Changing a minibinder against thioredoxin

The starting design is a helical minibinder of 67 residues that lays its first helix across surface loops and neighbouring helices of its target, the small redox protein thioredoxin. All structures and outcomes here are computed rather than measured, so each statement about binding is a prediction from a modelled interface.

Starting design: DYEQYRYIYRFRFDYYRGELYYLEEYNPDNEELIDKGFDLLDNIDFDESDFEELLELFEEMDELLSQ

Target: MSDKIIHITDASFATEVLNASSPVLVDFWAAWCGPCKMIAPILDEVAEEYTGKLTIAKLNIDENPGTAPKYGIRGIPTLLLFKNGEVAATKVGALSKTQLKEFLDENL

Co-folded model of the target and the binder:
């Protein structure tokens, strides 16, 4: 797990995501979700490559059940890109590194 | 919060059913595993089950799908 990825909670979400000064990509995940585990190393690589452009945050929905309902999350993994405290883009499901970089480059 | 956890547990319940449908379409040779999985899920009424029953189901499904 990269030291560039932050692990956030329901309690820290406002401070670490909504009030962040730069874009934040939030990964909604759970330990029982196979596809979530498949994209984890991809997120680690991208966090390194996008240093200074983006913060990647991971929210474990089992430990933090309060945020997913607020954003209508209906499946995992789900990536929400936040810019200036608002959702700028959404991607549902597992994806390749190329697809993730394309998603980010189109929406950053 | 009870309602928030029921929301998340619904994700997990639906996730398992989706995994079984995927296996049925793409790996149908796992007939016994698939049948057992559907039996476990169909014997539980999500809306009438308490958290202990749901957590027990989830443990059984995790064990089954890890084979």
């Amino acid at each position: 797990m990269s030291d560039k990825i932050i692990h956030i909670t329901d309690a820290s979400f406002a401070t670490e995501v909504l009030n962040a000064s730069s874009p934040v990509l939030v990964d909604f995940w759970a330990a029982w979700c196979g596809p979530c585990k498949m994209i984890a190393p991809i997120l680690d690589e991208v966090a390194e490559e996008y240093t200074g452009k983006l913060t990647i945050a991971k929210l474990n929905i089992d430990e933090n059940p309060g945020t997913a309902p607020k954003y209508g999350i209906r499946g995992i993994p789900t990536l929400l890109l936040f810019k200036n405290g608002e959702v700028a883009a959404t991607k549902v499901g597992a994806l390749s590194k190329t697809q993730l970089k394309e998603f980010l480059d189109e929406n950053l | 919060d009870y309602e928030q956890y029921r929301y998340i547990y619904r994700f997990r319940f639906d996730y398992y059913r989706g995994e079984l449908y995927y296996l049925e379409e793409y790996n149908p040779d796992n007939e016994e595993l698939i049948d057992k999985g559907f039996d476990l899920l169909d014997n539980i009424d999500f809306d009438e089950s308490d958290f202990e029953e749901l957590l027990e189901l989830f443990e059984e499904m995790d064990e089954l799908l890890s084979q």

Near the beginning of the binder's first helix, Q4 and Y5 rest on target P65. Binder Y7 lies against target P69 and hydrogen bonds to the backbone of target I73, while binder I8 and F11 meet target I61. Farther along, binder R12 and Y15 lean on target W32, and Y15 hydrogen bonds to the backbone of target G34.

All changes are made in the binder. Each mutant is built from, and compared with, the current lead, meaning the best design so far.

What happens with Y7→R/Y15→R, which replaces the tyrosines bonded to the backbones of target I73 and G34?

Result: Predicted affinity falls sharply, and the binder has no reliable placement on the target. Flexible, charged arginines probably cannot reproduce the ring packing and backbone bonds, though the two changes cannot be judged separately.

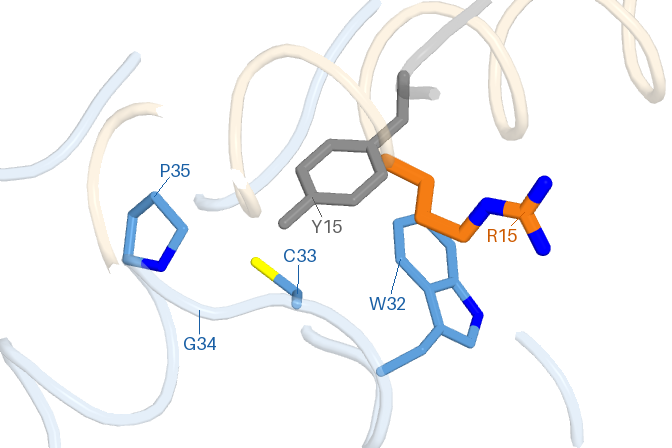
Y15→R beside target W32, C33, G34 and P35, with the old side chain gray, the new one orange and target residues blue. Dashes in these pictures mark polar contacts in a single prediction; the description keeps to bonds found in a majority of the models.

Binder Q4 lies on target P65 and G66, and binder R12 on target W32. How does Q4→R/R12→K fare?

Result: Predicted affinity falls steeply, leaving no trustworthy model of the complex. Lysine keeps the charge at position 12 but lacks the flat guanidinium group that can stack on tryptophan. That loss, or the new charge at position 4, could be responsible.

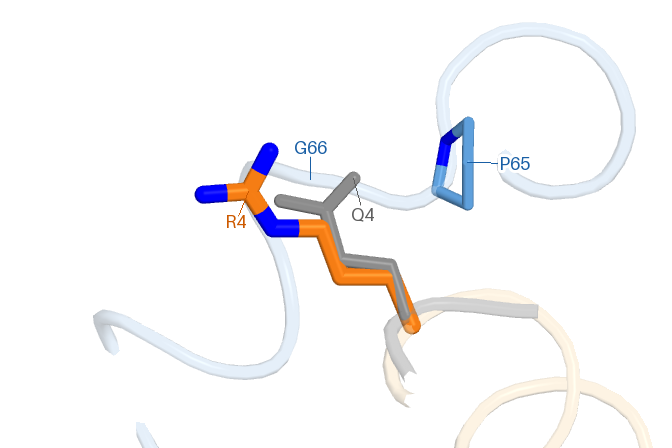
Q4→R beside target P65 and G66.

What does Y5→Q do, putting a polar amide where a ring rests on target P65?

Result: Predicted affinity holds about level, and the change is not kept. Q5 only grazes target D62 and P65, which suggests that the ring at this position contributes little.

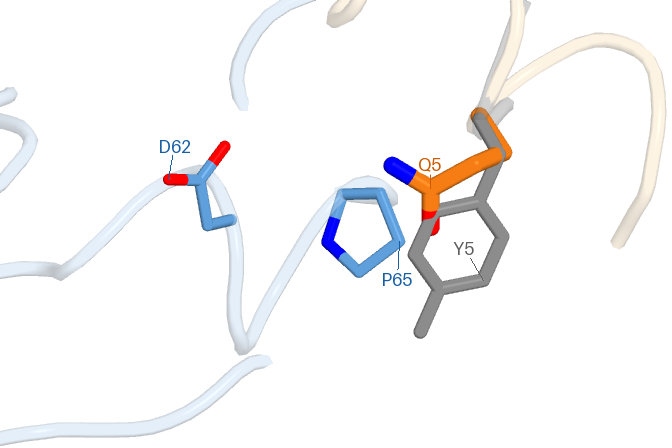
Y5→Q beside target D62 and P65.

Binder Y7 meets target P69 and I73, R12 meets target W32, and the binder's own D62, in its third helix, has no lasting contact. What follows from Y7→R/R12→Q/D62→E?

Result: There is a large fall in predicted affinity, with no dependable binding position. The changes at 7 and 12 are the likelier causes, since both replace side chains that touch the target.

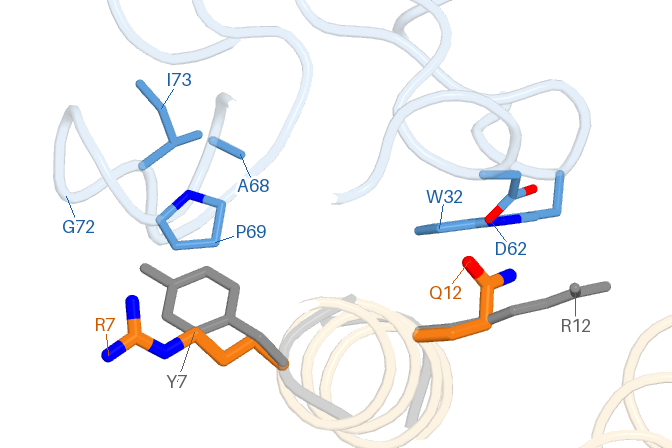
Y7→R/R12→Q laid onto the earlier design's pose, with target W32, D62, A68, P69, G72 and I73.

How does the design respond to Y5→H/Y7→I/R12→Y, at residues that rest on target P65, P69 and W32 respectively?

Result: Predicted affinity falls far below that of the current lead, and the docking is uncertain. Isoleucine has no hydroxyl to offer the backbone of target I73, one plausible cost among these changes.

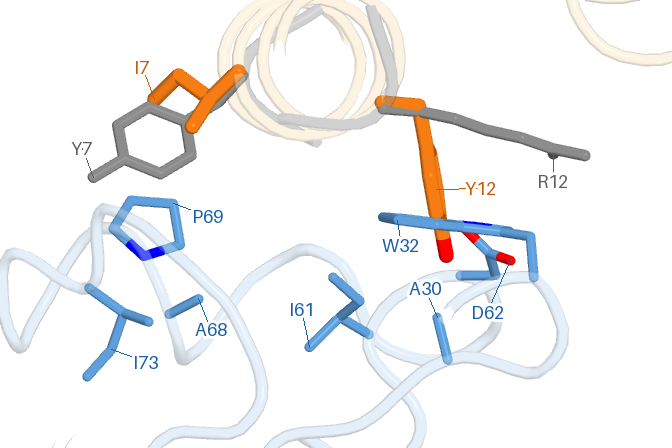
Y7→I/R12→Y laid onto the earlier design's pose, near target W32, I61, P69 and I73.

Binder I8 sits against target I61 and P65, between Y7 on target P69 and R12 on target W32. What comes of Y7→Q/I8→Q/R12→A?

Result: Predicted affinity falls heavily, and no convincing complex emerges. Polar glutamines and a short alanine probably cover these largely nonpolar target residues poorly.

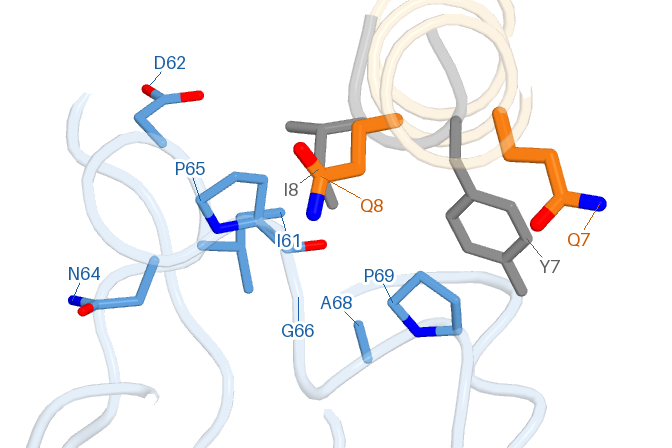
Y7→Q/I8→Q laid onto the earlier design's pose, near target I61, P65, A68 and P69.

What about I8→V, which trims one carbon from the side chain touching target I61 and P65?

Result: Predicted affinity rises sharply, and this mutant becomes the current lead. V8 keeps the same partners, while binder Y7 gains contact with target A68 and binder F11 with target A68 and G75. Valine is still nonpolar and branched, and its smaller size may let the helix settle so that its neighbours fit better.

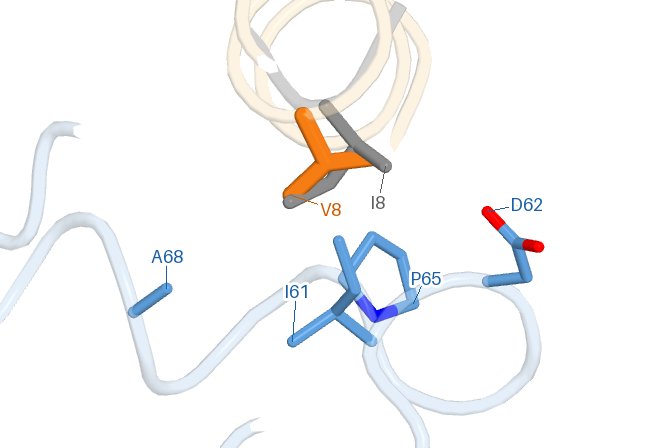
I8→V beside target I61, D62, P65 and A68.

Binder D1, at the start of the chain, has no regular target partner, while Q4 touches target P65 and G66. What is the effect of D1→V/Q4→K?

Result: Predicted affinity falls a long way. K4 still touches the same residues and V1 stays free, so the contacts do not explain the loss. Both changes make this end of the binder more positive, which may be unfavorable.

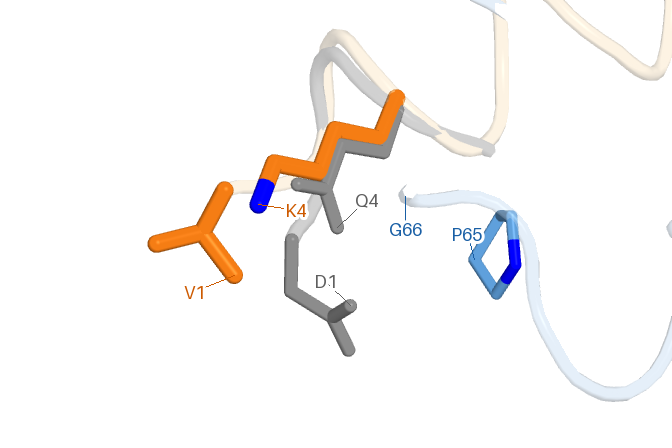
D1→V/Q4→K with target P65 and G66.

Binder Y15 lies against target W32 and C33 and bonds to the backbone of target G34. What happens when Y15→F removes its hydroxyl?

Result: Predicted affinity falls sharply. The ring touches target W32, C33 and P35, but the hydrogen bond is gone, and binder F11 loses contact with target G75. The hydroxyl appears to anchor this part of the helix in a way that ring packing alone cannot.

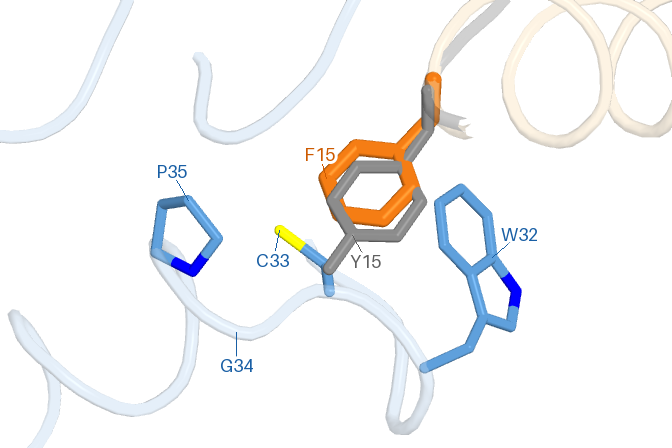
Y15→F beside target W32, C33, G34 and P35.

How does Q4→R/Y7→F fare, given that Q4 meets target P65 and G66, and Y7 lies on target A68, P69 and I73 while bonding to the I73 backbone?

Result: Predicted affinity falls steeply, and the binder's position becomes unclear. Phenylalanine cannot make the hydrogen bond, but the earlier mutants with a positive residue at position 4 also lost ground, so either change could be to blame.

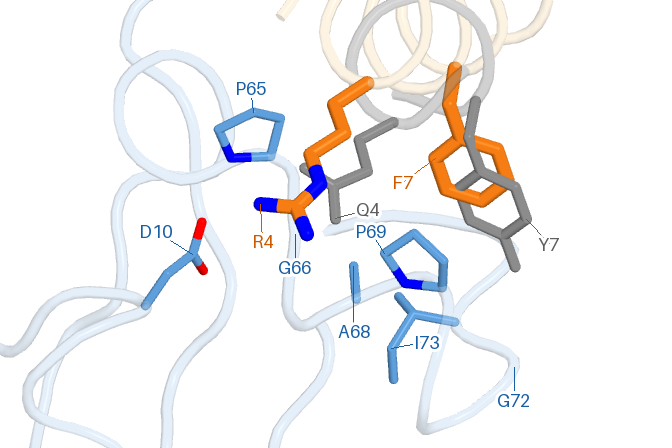
Q4→R/Y7→F near target P65, G66, A68, P69 and I73.

Binder F11 spans target W32, A68 and the loop from I73 to I76. Binder Q4 touches target P65 and G66, and S49 sits in a binder loop with no stable target contact. What does Q4→P/F11→I/S49→A do?

Result: Predicted affinity rises, and all three changes join V8 in the current lead. I11 keeps the loop contacts and trades target W32 and A68 for I61. P4 touches only target P65, and A49 stays off the target. A branched aliphatic side chain may fit well among the target's isoleucines, and proline is often tolerated in a helix's first turn, but no single change can be credited.

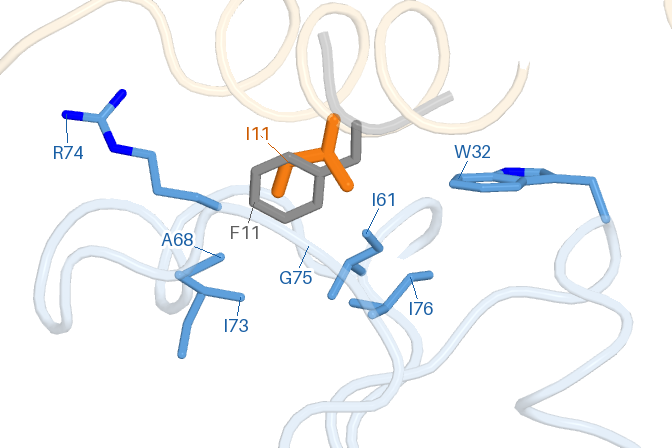
F11→I among target W32, I61, A68 and I73 to I76.

What follows from V8→F/R12→M, where V8 touches target I61 and P65 and R12 leans on target W32?

Result: A large fall in predicted affinity comes with no reliable bound arrangement. Since valine outdid isoleucine at position 8, a bulky ring probably crowds the site. Losing the arginine may add to the cost.

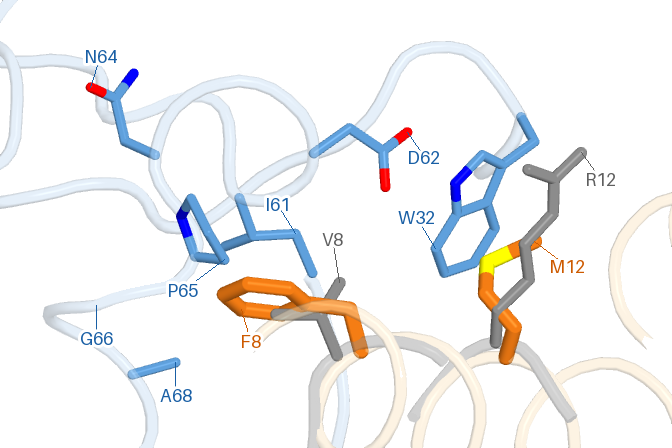
V8→F/R12→M laid onto the earlier design's pose, near target W32, I61, D62 and P65.

In the current lead, Y15 touches target W32, C33 and P35 and bonds to the backbone of target G34. How does Y15→M compare?

Result: Predicted affinity falls. M15 stays on target W32 and reaches target G75 and I76, giving up the other contacts and the hydrogen bond. Its flexible chain seems to find alternative packing that only partly compensates.

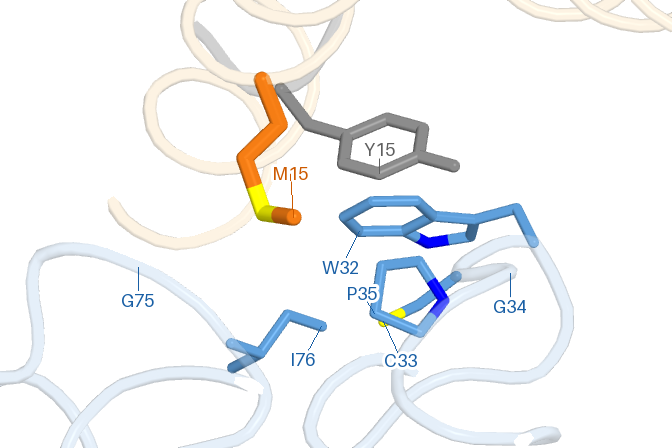
Y15→M beside target W32 to P35, G75 and I76.

What happens with Y5→K/V8→Q/Y15→M, which alters the residues on target P65, on target I61 and P65, and on target W32 to P35, respectively?

Result: Predicted affinity falls greatly, and the binder cannot be placed with confidence. Y15→M was already unfavorable alone, and a larger, polar side chain at position 8 probably makes matters worse.

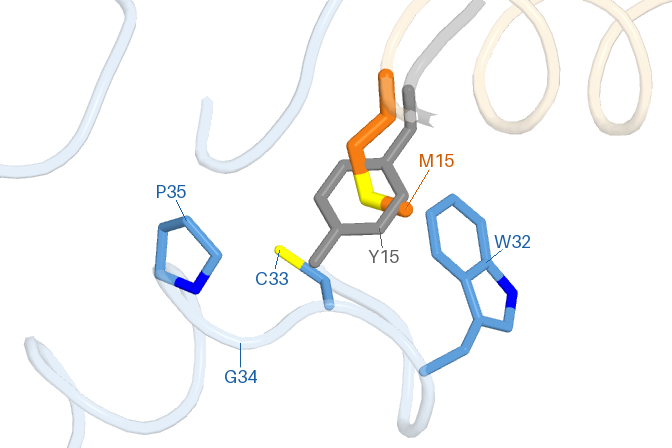
Y15→M beside target W32, C33, G34 and P35.

Binder Y7 lies on target A68, P69 and I73, V8 lies on target I61 and P65, and binder D62 now just brushes target W32. What comes of Y7→I/V8→F/D62→F?

Result: Predicted affinity falls sharply, without a credible docked structure. All three replacements are hydrophobic, but that probably cannot make up for a lost hydroxyl at 7 and crowding at 8.

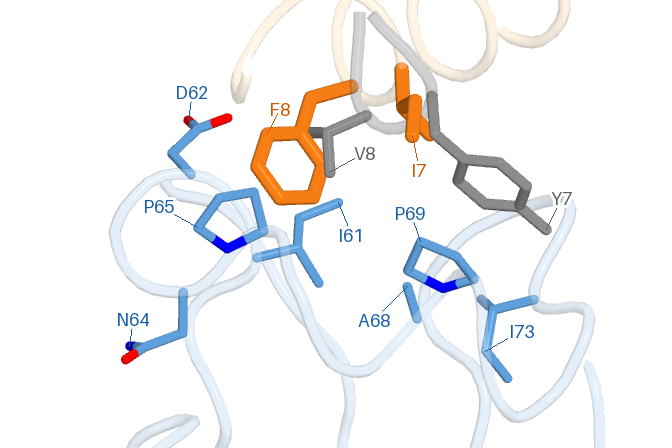
Y7→I/V8→F laid onto the earlier design's pose, near target I61, P65, A68, P69 and I73.

How does Y5→I/Y7→Q/R12→H fare, replacing the ring on target P65, the tyrosine bonded to target I73 and the arginine on target W32?

Result: Predicted affinity falls by a wide margin, and the binding position is unresolved. Glutamine can hydrogen bond but lacks tyrosine's reach and flat surface, which may matter here, though the other changes could share the blame.

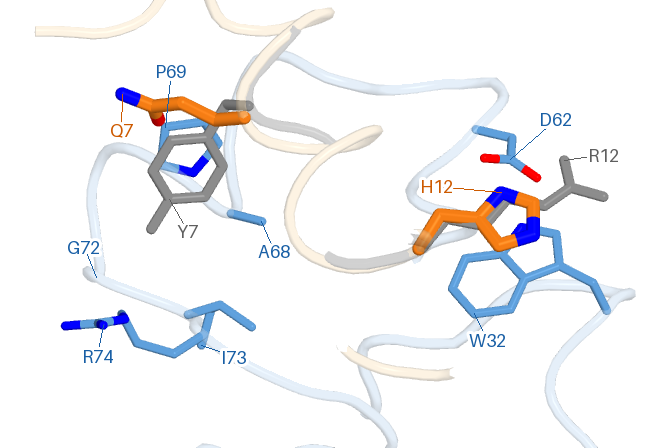
Y7→Q/R12→H near target W32, A68, P69, I73 and R74.

Binder E3 makes no consistent target contact, and Y5 rests on target P65. What is the effect of E3→Y/Y5→R?

Result: Predicted affinity rises, and both changes pass into the current lead. R5 still lies on target P65 and adds a hydrogen bond to the backbone of target D62, while Y3 finds no steady partner. Arginine's long chain and hydrogen-bonding tip offer a plausible explanation, although a contribution from position 3 cannot be excluded.

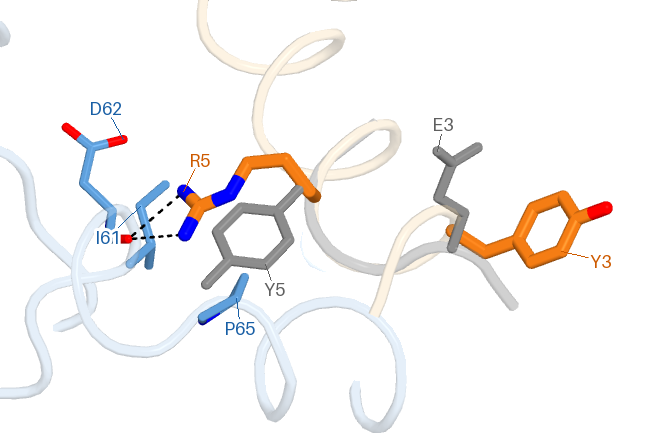
E3→Y/Y5→R with target I61, D62 and P65.

What does N43→G do, at a position in the binder's second helix with no lasting target contact?

Result: Predicted affinity is essentially unchanged, and the current lead stays. G43 does not engage the target either. Glycine can loosen a helix, but no such cost is evident here.

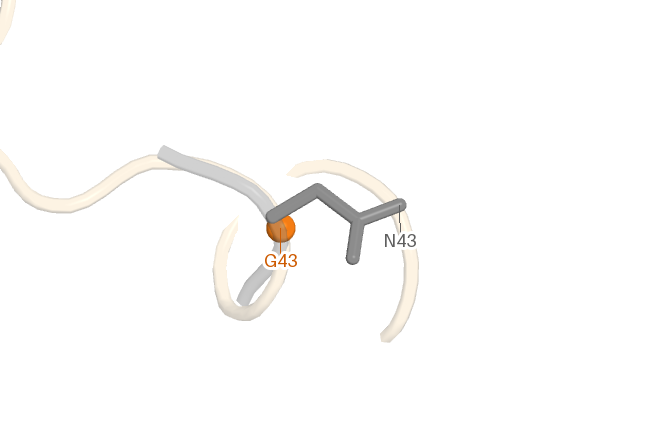
N43→G, with no target residue close enough to be drawn.

The best design overall carries E3→Y/Q4→P/Y5→R/I8→V/F11→I/S49→A. Its predicted affinity is far above that of the starting design, and its interface is modelled with confidence.

Final design: DYYPRRYVYRIRFDYYRGELYYLEEYNPDNEELIDKGFDLLDNIDFDEADFEELLELFEEMDELLSQ

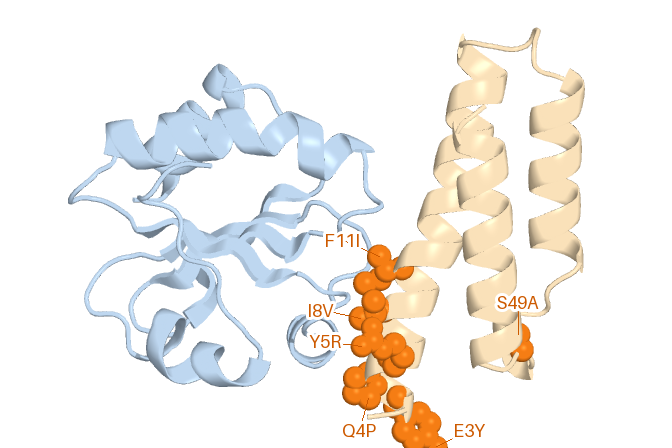
The whole final complex, with the target pale blue, the binder pale orange and the side chains that differ from the start as orange spheres.

Against this face of thioredoxin, the predictions favor a helix with compact nonpolar side chains between two tyrosines. Binder Y7 covers target A68 and P69 and bonds to the backbone of target I73. Binder Y15 covers target W32, C33 and P35 and, in the final design, bonds to the backbones of target W32 and G34. Between them, position 8 does best with a small valine against target I61 and P65, and position 11 accommodates isoleucine against target I61 and the I73 to I76 loop.

Around this core, the favored design keeps arginine at 12 on target W32, and places proline at 4 and arginine at 5 on target P65, the latter also bonding to the backbone of target D62. The preferences at 8 and 15 rest on single changes, whereas those at 4, 7, 11 and 12, and for arginine at 5, are inferred from combined ones.

The predictions argue against replacing Y15, even with phenylalanine. With less certainty about each individual cause, they also discourage replacing binder Y7 or R12, putting a bulky or polar side chain at position 8, or placing a positive charge at position 4.